# A nanobody against an archaeal VOC domain-containing protein

The starting design is a 116-residue nanobody that rests its CDR1 and CDR3 loops against the β-strands and neighbouring loops of an archaeal VOC domain-containing protein. Every structure and binding outcome here is computed, and none has been measured.

Target: MKHYNIEHIGIIVKEPVAMGHWYKKVMGFNIRFEAQDEEKAVAFVTDSSEKVMLEFGKVPDVSPLSRQTDHHLQFHIAVESNDPENDVEHFVSNGARFIEKCPLSRPGDYLIVLEDPWGNCIQLVKEKAKY

Starting binder: EVQLQASGGGLVQAGGSLRLSCAASRSTINLYEMGWYRQAPGKQRELVASITNDGITKYPDSVKGRFAISRDNAENTVYLQMNSLKPEDTAVYYCNTKVNPPWEFWGQGTQVTVSS

Predicted starting complex, target first:
Amino acid sequence: MKHYNIEHIGIIVKEPVAMGHWYKKVMGFNIRFEAQDEEKAVAFVTDSSEKVMLEFGKVPDVSPLSRQTDHHLQFHIAVESNDPENDVEHFVSNGARFIEKCPLSRPGDYLIVLEDPWGNCIQLVKEKAKY
Amino acid sequence: EVQLQASGGGLVQAGGSLRLSCAASRSTINLYEMGWYRQAPGKQRELVASITNDGITKYPDSVKGRFAISRDNAENTVYLQMNSLKPEDTAVYYCNTKVNPPWEFWGQGTQVTVSS
Repeated sequence: MKHYNIEHIGIIVKEPVAMGHWYKKVMGFNIRFEAQDEEKAVAFVTDSSEKVMLEFGKVPDVSPLSRQTDHHLQFHIAVESNDPENDVEHFVSNGARFIEKCPLSRPGDYLIVLEDPWGNCIQLVKEKAKY
Repeated sequence: EVQLQASGGGLVQAGGSLRLSCAASRSTINLYEMGWYRQAPGKQRELVASITNDGITKYPDSVKGRFAISRDNAENTVYLQMNSLKPEDTAVYYCNTKVNPPWEFWGQGTQVTVSS
């Protein structure tokens, strides 16, 4: 049986290069590649593990998903945090917006829902046991 | 706004040499294919040299043996050494990088003029 690995996950966003730098500044992501011209832009970023790569893209005639009317659960990026409540001030001072705190089934486990400056949902997850 | 900067063009006598440079910023070029293209007035842009991330080069017959592409990943720069220049090599020279479709990006061109 062949096994497949995720090479990257792509999303279309309004400002790929600026977003890549925000993810680097705020969450310590690494920028693997970025470029832009008059019509298109891209940023490839990885988390600190370098196992997961995101492609932030802008191309002609493809609109980003609307975040104003969509529920944040439709698409989100969840990152691990040892102390999500403590991290909120860091994210908000860098332009993120606090949405809510959600308890998880195990006592002491929870996540915090944030919105980045482009309207994308980020979850900070404190969970002792992985799925 | 331009992530690739081509330089090193100019006026040169036939039989002479020039070395073009293409510096990349904010990217690690050692992961991607890089290329040099040229466009003479009234003609379509054509490939002059390409180099893969692992160093495999490719040239059209019109320049093979006269032109050499190389990369310096430490300086984040790609070069085109042009020897035995001919008047028909006169063109604007562009560099580019290719990642995945649709991500192909071009630098600004540099003029090369070869006088007879």

Numbering runs sequentially along each chain, without an antibody scheme. In the binder's CDR1, R26 lies against target E34, while S27 and Y32 hydrogen-bond to the backbone of target E34 and R32, respectively. Binder Y32, T97, V99 and F105 gather around target F33, and W103 reaches toward target V42 and E55. Mutations always refer to the binder, and the starting design is the first running best.

## The loops over target F33 and V42

Does R26Y/W103I disrupt the binder's association with the target? Yes, association is predicted to suffer badly. Binder W103 covers target A41, V42, F44, E55, G57 and V59 and hydrogen-bonds to E55. Isoleucine has less reach and cannot make that bond, while R26Y removes a positive charge beside target E34. The variant has no reliable pose, so these explanations are inferences.

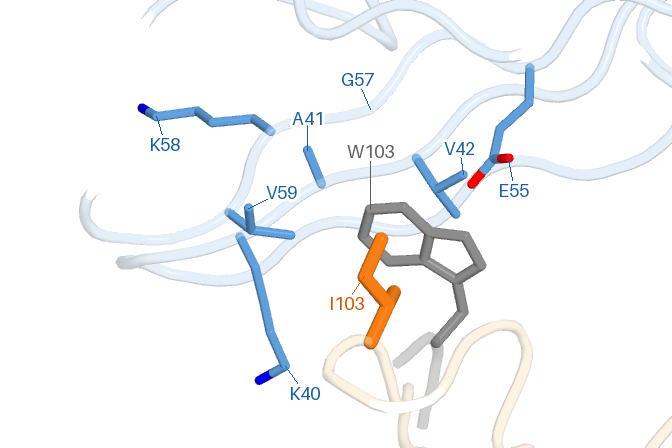
W103I near target V42, E55 and V59, with the old side chain gray, the new one orange and target residues blue. Throughout, dashed lines are the polar contacts of just the one model drawn; the text follows the consensus of the predictions, so the two can differ.

Is T97D/V99T likely to make the binder stickier? No, likely less sticky. Both CDR3 residues rest on target F33, and V99 also meets F44. A carboxylate and a hydroxyl are probably costly to bury against these rings, though the new placement is uncertain.

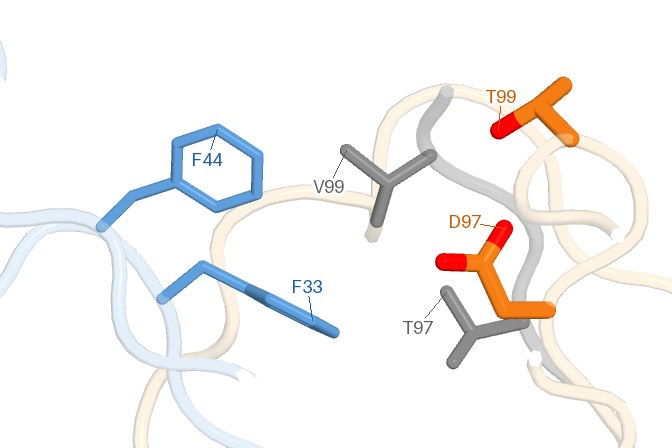
T97D/V99T laid onto the earlier pose, beside target F33 and F44.

Imagine a binder that differs from the running best only by L31Y/V99T. How would its affinity compare? It is predicted to be lower, with no settled pose. Binder L31, in CDR1, only grazes target R32, so its contacts explain little. The recurring V99T suggests that polarity beside target F33 and F44 is unwelcome.

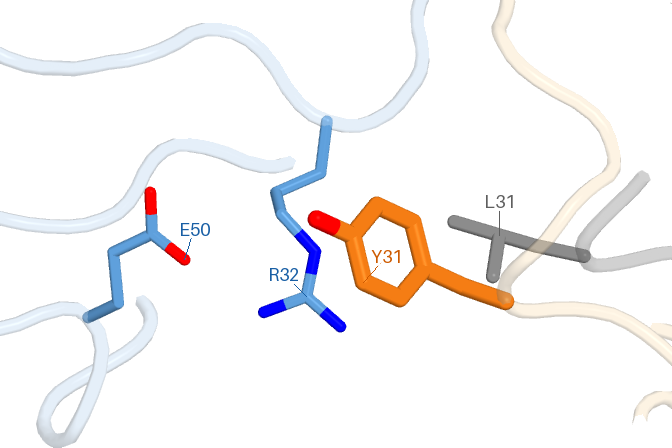
L31Y with target R32 and E50.

Does Y32A/F105H disrupt association? Yes, severely in the prediction, which finds no dependable pose. Alanine gives up binder Y32's hydrogen bond and most of the bulk facing target F33. Binder F105 lies across target F33, A35, Q36, D37, K40 and V42, where the more polar histidine may fit poorly.

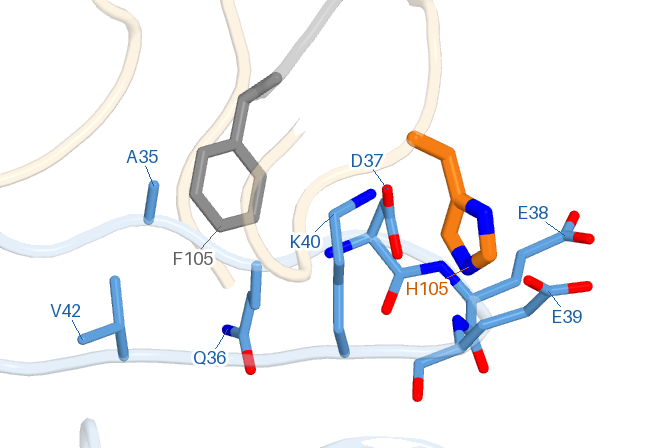
F105H laid onto the earlier pose, near target A35, D37, K40 and V42.

Is Y32K/P102A/F105D likely to make the binder stickier? No, likely far less sticky. Charges replace two rings that contact target F33, and the new aspartate could also repel target D37. Binder P102 only brushes target K40 and V59, making it a weaker suspect, but the pose is unresolved.

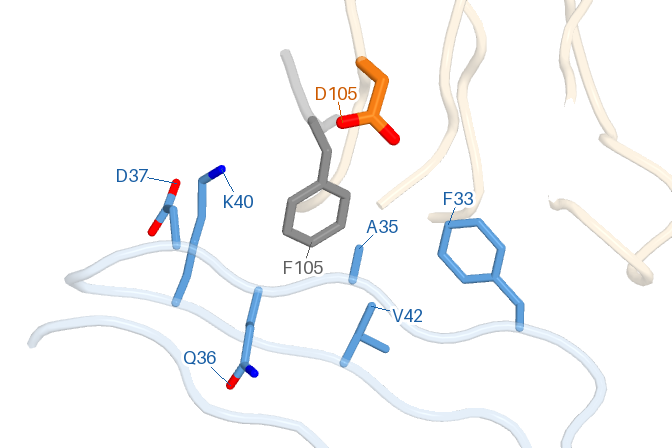
F105D among target F33, D37, K40 and V42.

How would affinity compare with R26H/P102Y/W103M? It is predicted to fall, and the placement becomes uncertain. Histidine largely loses the charge next to target E34, and tyrosine replaces a proline that restrains CDR3. Methionine stays hydrophobic but lacks tryptophan's broad face and its bond to target E55. Any of these could contribute.

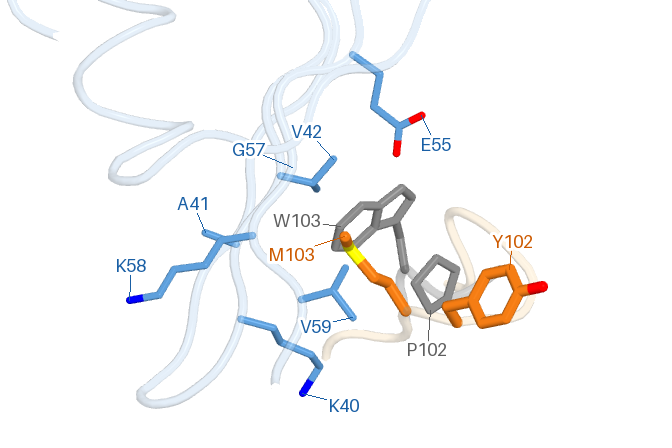
P102Y/W103M near target K40, V42, E55 and V59.

Does L31A/W103I disrupt association? Yes, the predicted loss is large, with no reliable pose. L31A trims only a marginal contact with target R32. W103I has now accompanied two steep declines, suggesting that isoleucine, which branches close to the backbone, suits the patch around target V42 poorly.

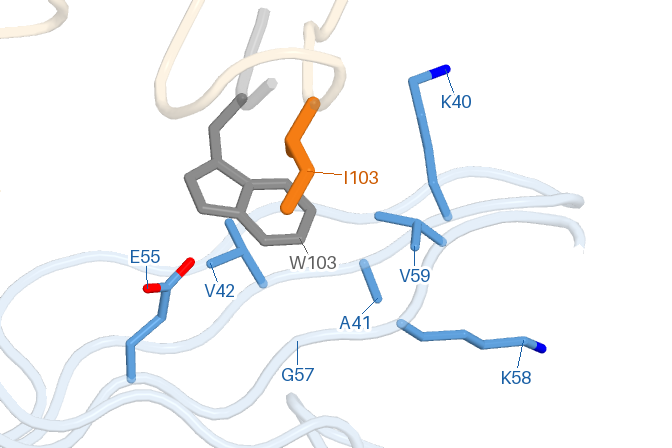
W103I beside target A41, V42, G57 and V59.

## The rim and centre of the interface

Is N30S/N53S/P102Y likely to make the binder stickier? No, likely less sticky. Binder N30 in CDR1 and N53 in CDR2 make no lasting target contact, and P102 makes very little. The contacts do not explain why the pose becomes uncertain.

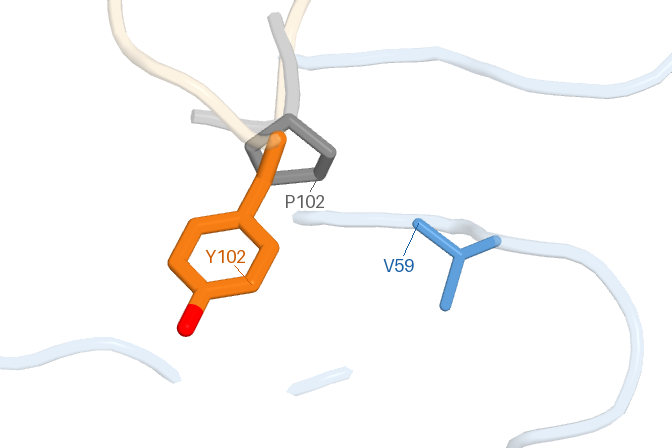
P102Y next to target V59.

How would affinity compare with V99W/W103D/F105R? It is expected to be far lower, and no convincing pose emerges. Two hydrophobic CDR3 rings become charged, while a much larger residue must fit against target F33 and F44. Crowding and the cost of burying charge are both plausible.

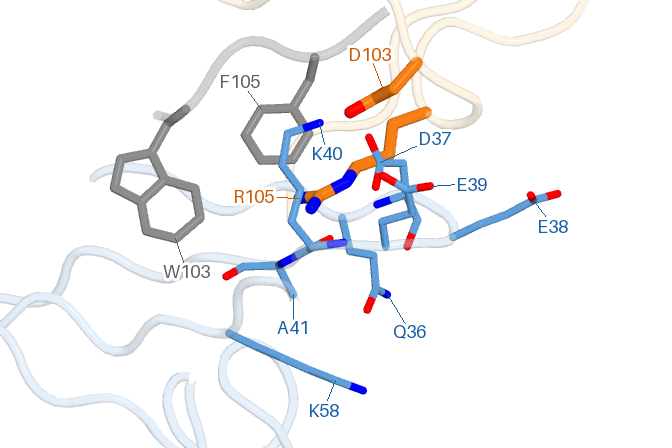
W103D/F105R laid onto the earlier pose, near target D37, K40 and K58.

Does N100M/W103V disrupt association? Yes, predicted association drops sharply and the pose is unresolved. Binder N100 only skims target H8 and F44, whereas W103 covers a broad surface. Valine is short and β-branched, so it may share isoleucine's difficulty.

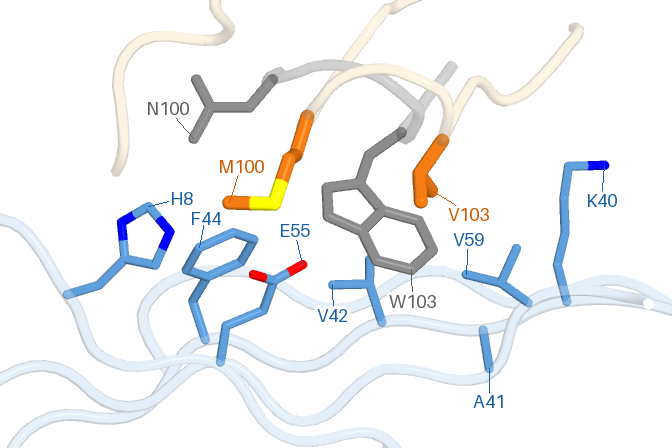
N100M/W103V near target H8, V42, F44 and E55.

Is Y32D/W103R likely to make the binder stickier? No, likely less sticky. Aspartate puts a charge against target F33. Arginine could in principle pair with target E55, but might be repelled by K40 and K58. With no trustworthy pose, neither effect can be confirmed.

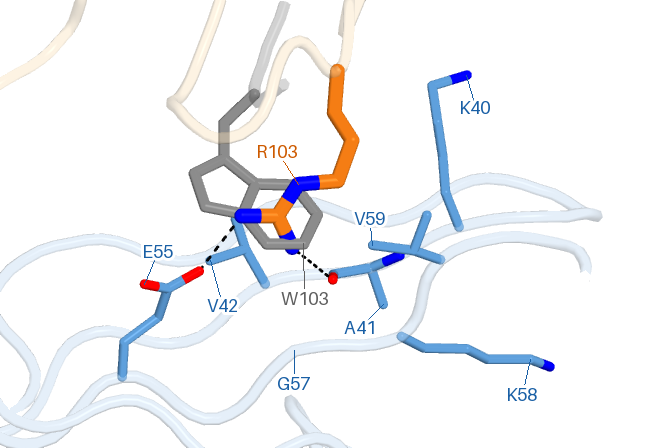
W103R among target K40, V42, E55 and K58.

## Along the target strand from R32 to Q36

How would affinity compare with S27N/P102Q/F105L? It is predicted to be much lower, with no firm placement. Asparagine may not reproduce binder S27's bond to the target E34 backbone, and glutamine loosens CDR3. Leucine keeps position 105 hydrophobic, so the flat ring itself may matter, though three mutations share the result.

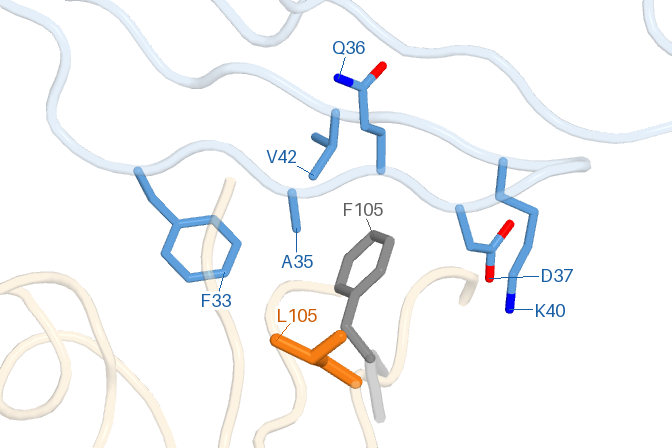
F105L against target F33, A35, Q36 and V42.

Does T28D/Y32V disrupt association? No, it is predicted to promote association. Binder V32 loses tyrosine's hydrogen bond but still rests on target F33. Position 28, previously without steady contact, now brushes target R32 and F33, and binder L31 settles against R32. Valine may preserve packing that alanine and charged residues could not, while aspartate complements the target's arginine. Both mutations join the running best.

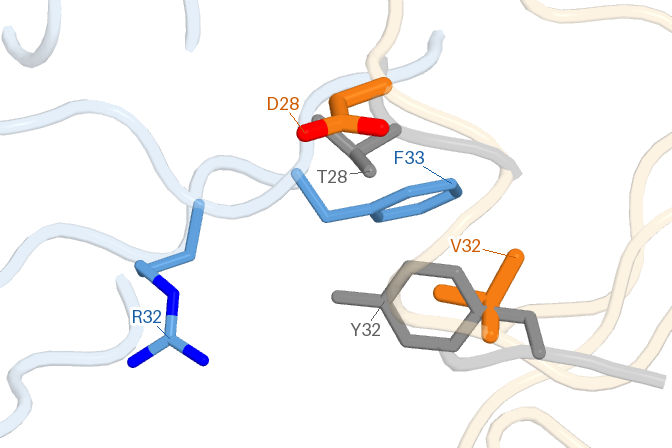
T28D/Y32V beside target R32 and F33.

Is S27K/W103E likely to make this new running best stickier? No, likely much less sticky, with no reliable pose. Binder S27 now contacts target F33 as well as bonding to the E34 backbone, a niche probably too tight for lysine. Glutamate brings charge to target V42 and F44 and may repel E55.

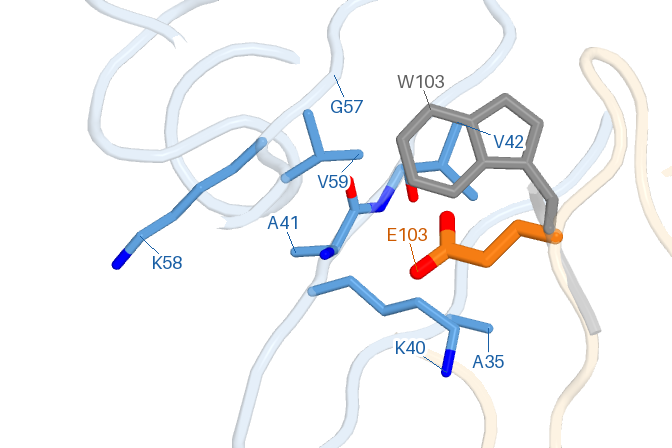
W103E laid onto the earlier pose, near target K40, V42, K58 and V59.

## CDR3 between target F44 and V59

Imagine a binder that differs from the running best only by I56T/V99P/W103L. How would its affinity compare? It is predicted to be higher. Binder P99 keeps target F33 and F44 and adds V42, while L103 covers a smaller patch of target K40, V42 and V59. Binder N100 gains hydrogen bonds to target H8 and E55, and P102 settles on target V59, although F105 leaves target F33.

Proline may shape the loop so that leucine suffices and N100 can reach the target's polar groups. Position 56, in CDR2, makes no steady contact before or after. None of the three is tested alone, and all are carried forward.

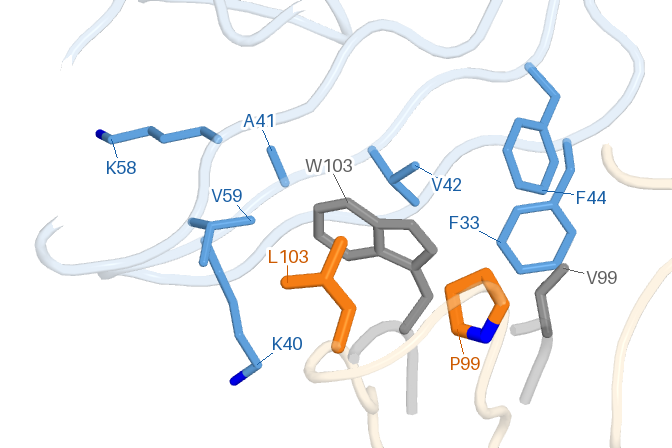
V99P/W103L among target F33, K40, V42, F44 and V59.

Does D54G/P102Y disrupt association? No, association is predicted to improve, and both mutations are kept. The contacts do not explain why. Position 54 in CDR2 has no steady contact either way, Y102 touches target V59 less than proline did, and binder N100 loses its bond to target H8. P102Y also appears in two earlier declines, so its effect may depend on its partners or the remodelled loop.

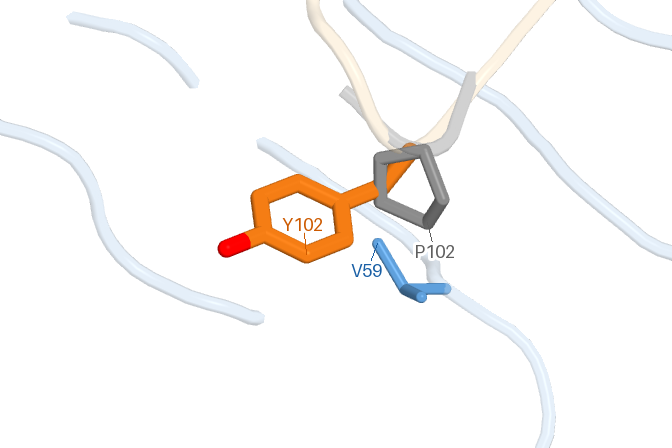
P102Y beside target V59.

## What this target wants from a binder

The best design overall carries T28D/Y32V/D54G/I56T/V99P/P102Y/W103L. Its predicted binding is far better than the start's, and its interface is modelled with confidence.

Final binder: EVQLQASGGGLVQAGGSLRLSCAASRSDINLVEMGWYRQAPGKQRELVASITNGGTTKYPDSVKGRFAISRDNAENTVYLQMNSLKPEDTAVYYCNTKPNPYLEFWGQGTQVTVSS

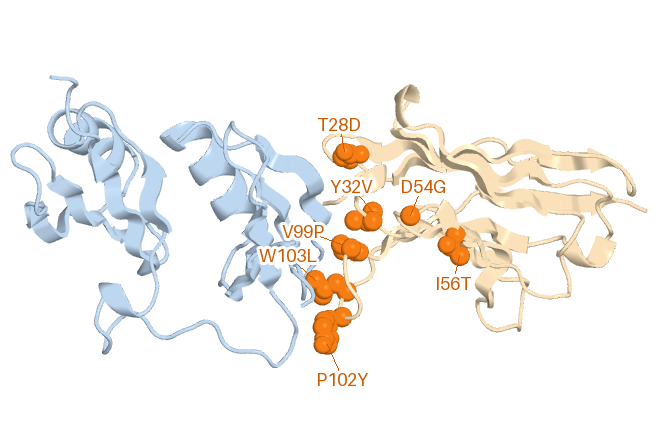
The final complex, with the target pale blue, the binder pale orange and the changed side chains as orange spheres.

The predictions favor a nonpolar centre over target F33, V42, F44 and V59, supplied by binder V32, P99 and L103 with the small T97 alongside. They also favor phenylalanine at binder 105, lying across target A35, Q36, D37, K40, A41 and V42. Every variant replacing it fares far worse, though always with other mutations present.

Around that centre, they favor matched polar groups. In the final model, binder R26 forms a salt bridge with target E34, and D28 forms one with target R32, against which L31 also packs. Binder S27 hydrogen-bonds to the target E34 backbone, and N100 to target E55. Binder E1 and D28 pair backbone to backbone with target Q36 and R32, respectively.

The predictions argue against charges at binder 32, 97, 103 and 105, threonine or tryptophan at 99, larger residues at 27, and β-branched residues at 103. Since mutations are only tested in groups, these are tendencies. Bulk alone is a poor guide, because the best design replaces two aromatic side chains with smaller hydrophobic ones while their neighbours gain contacts.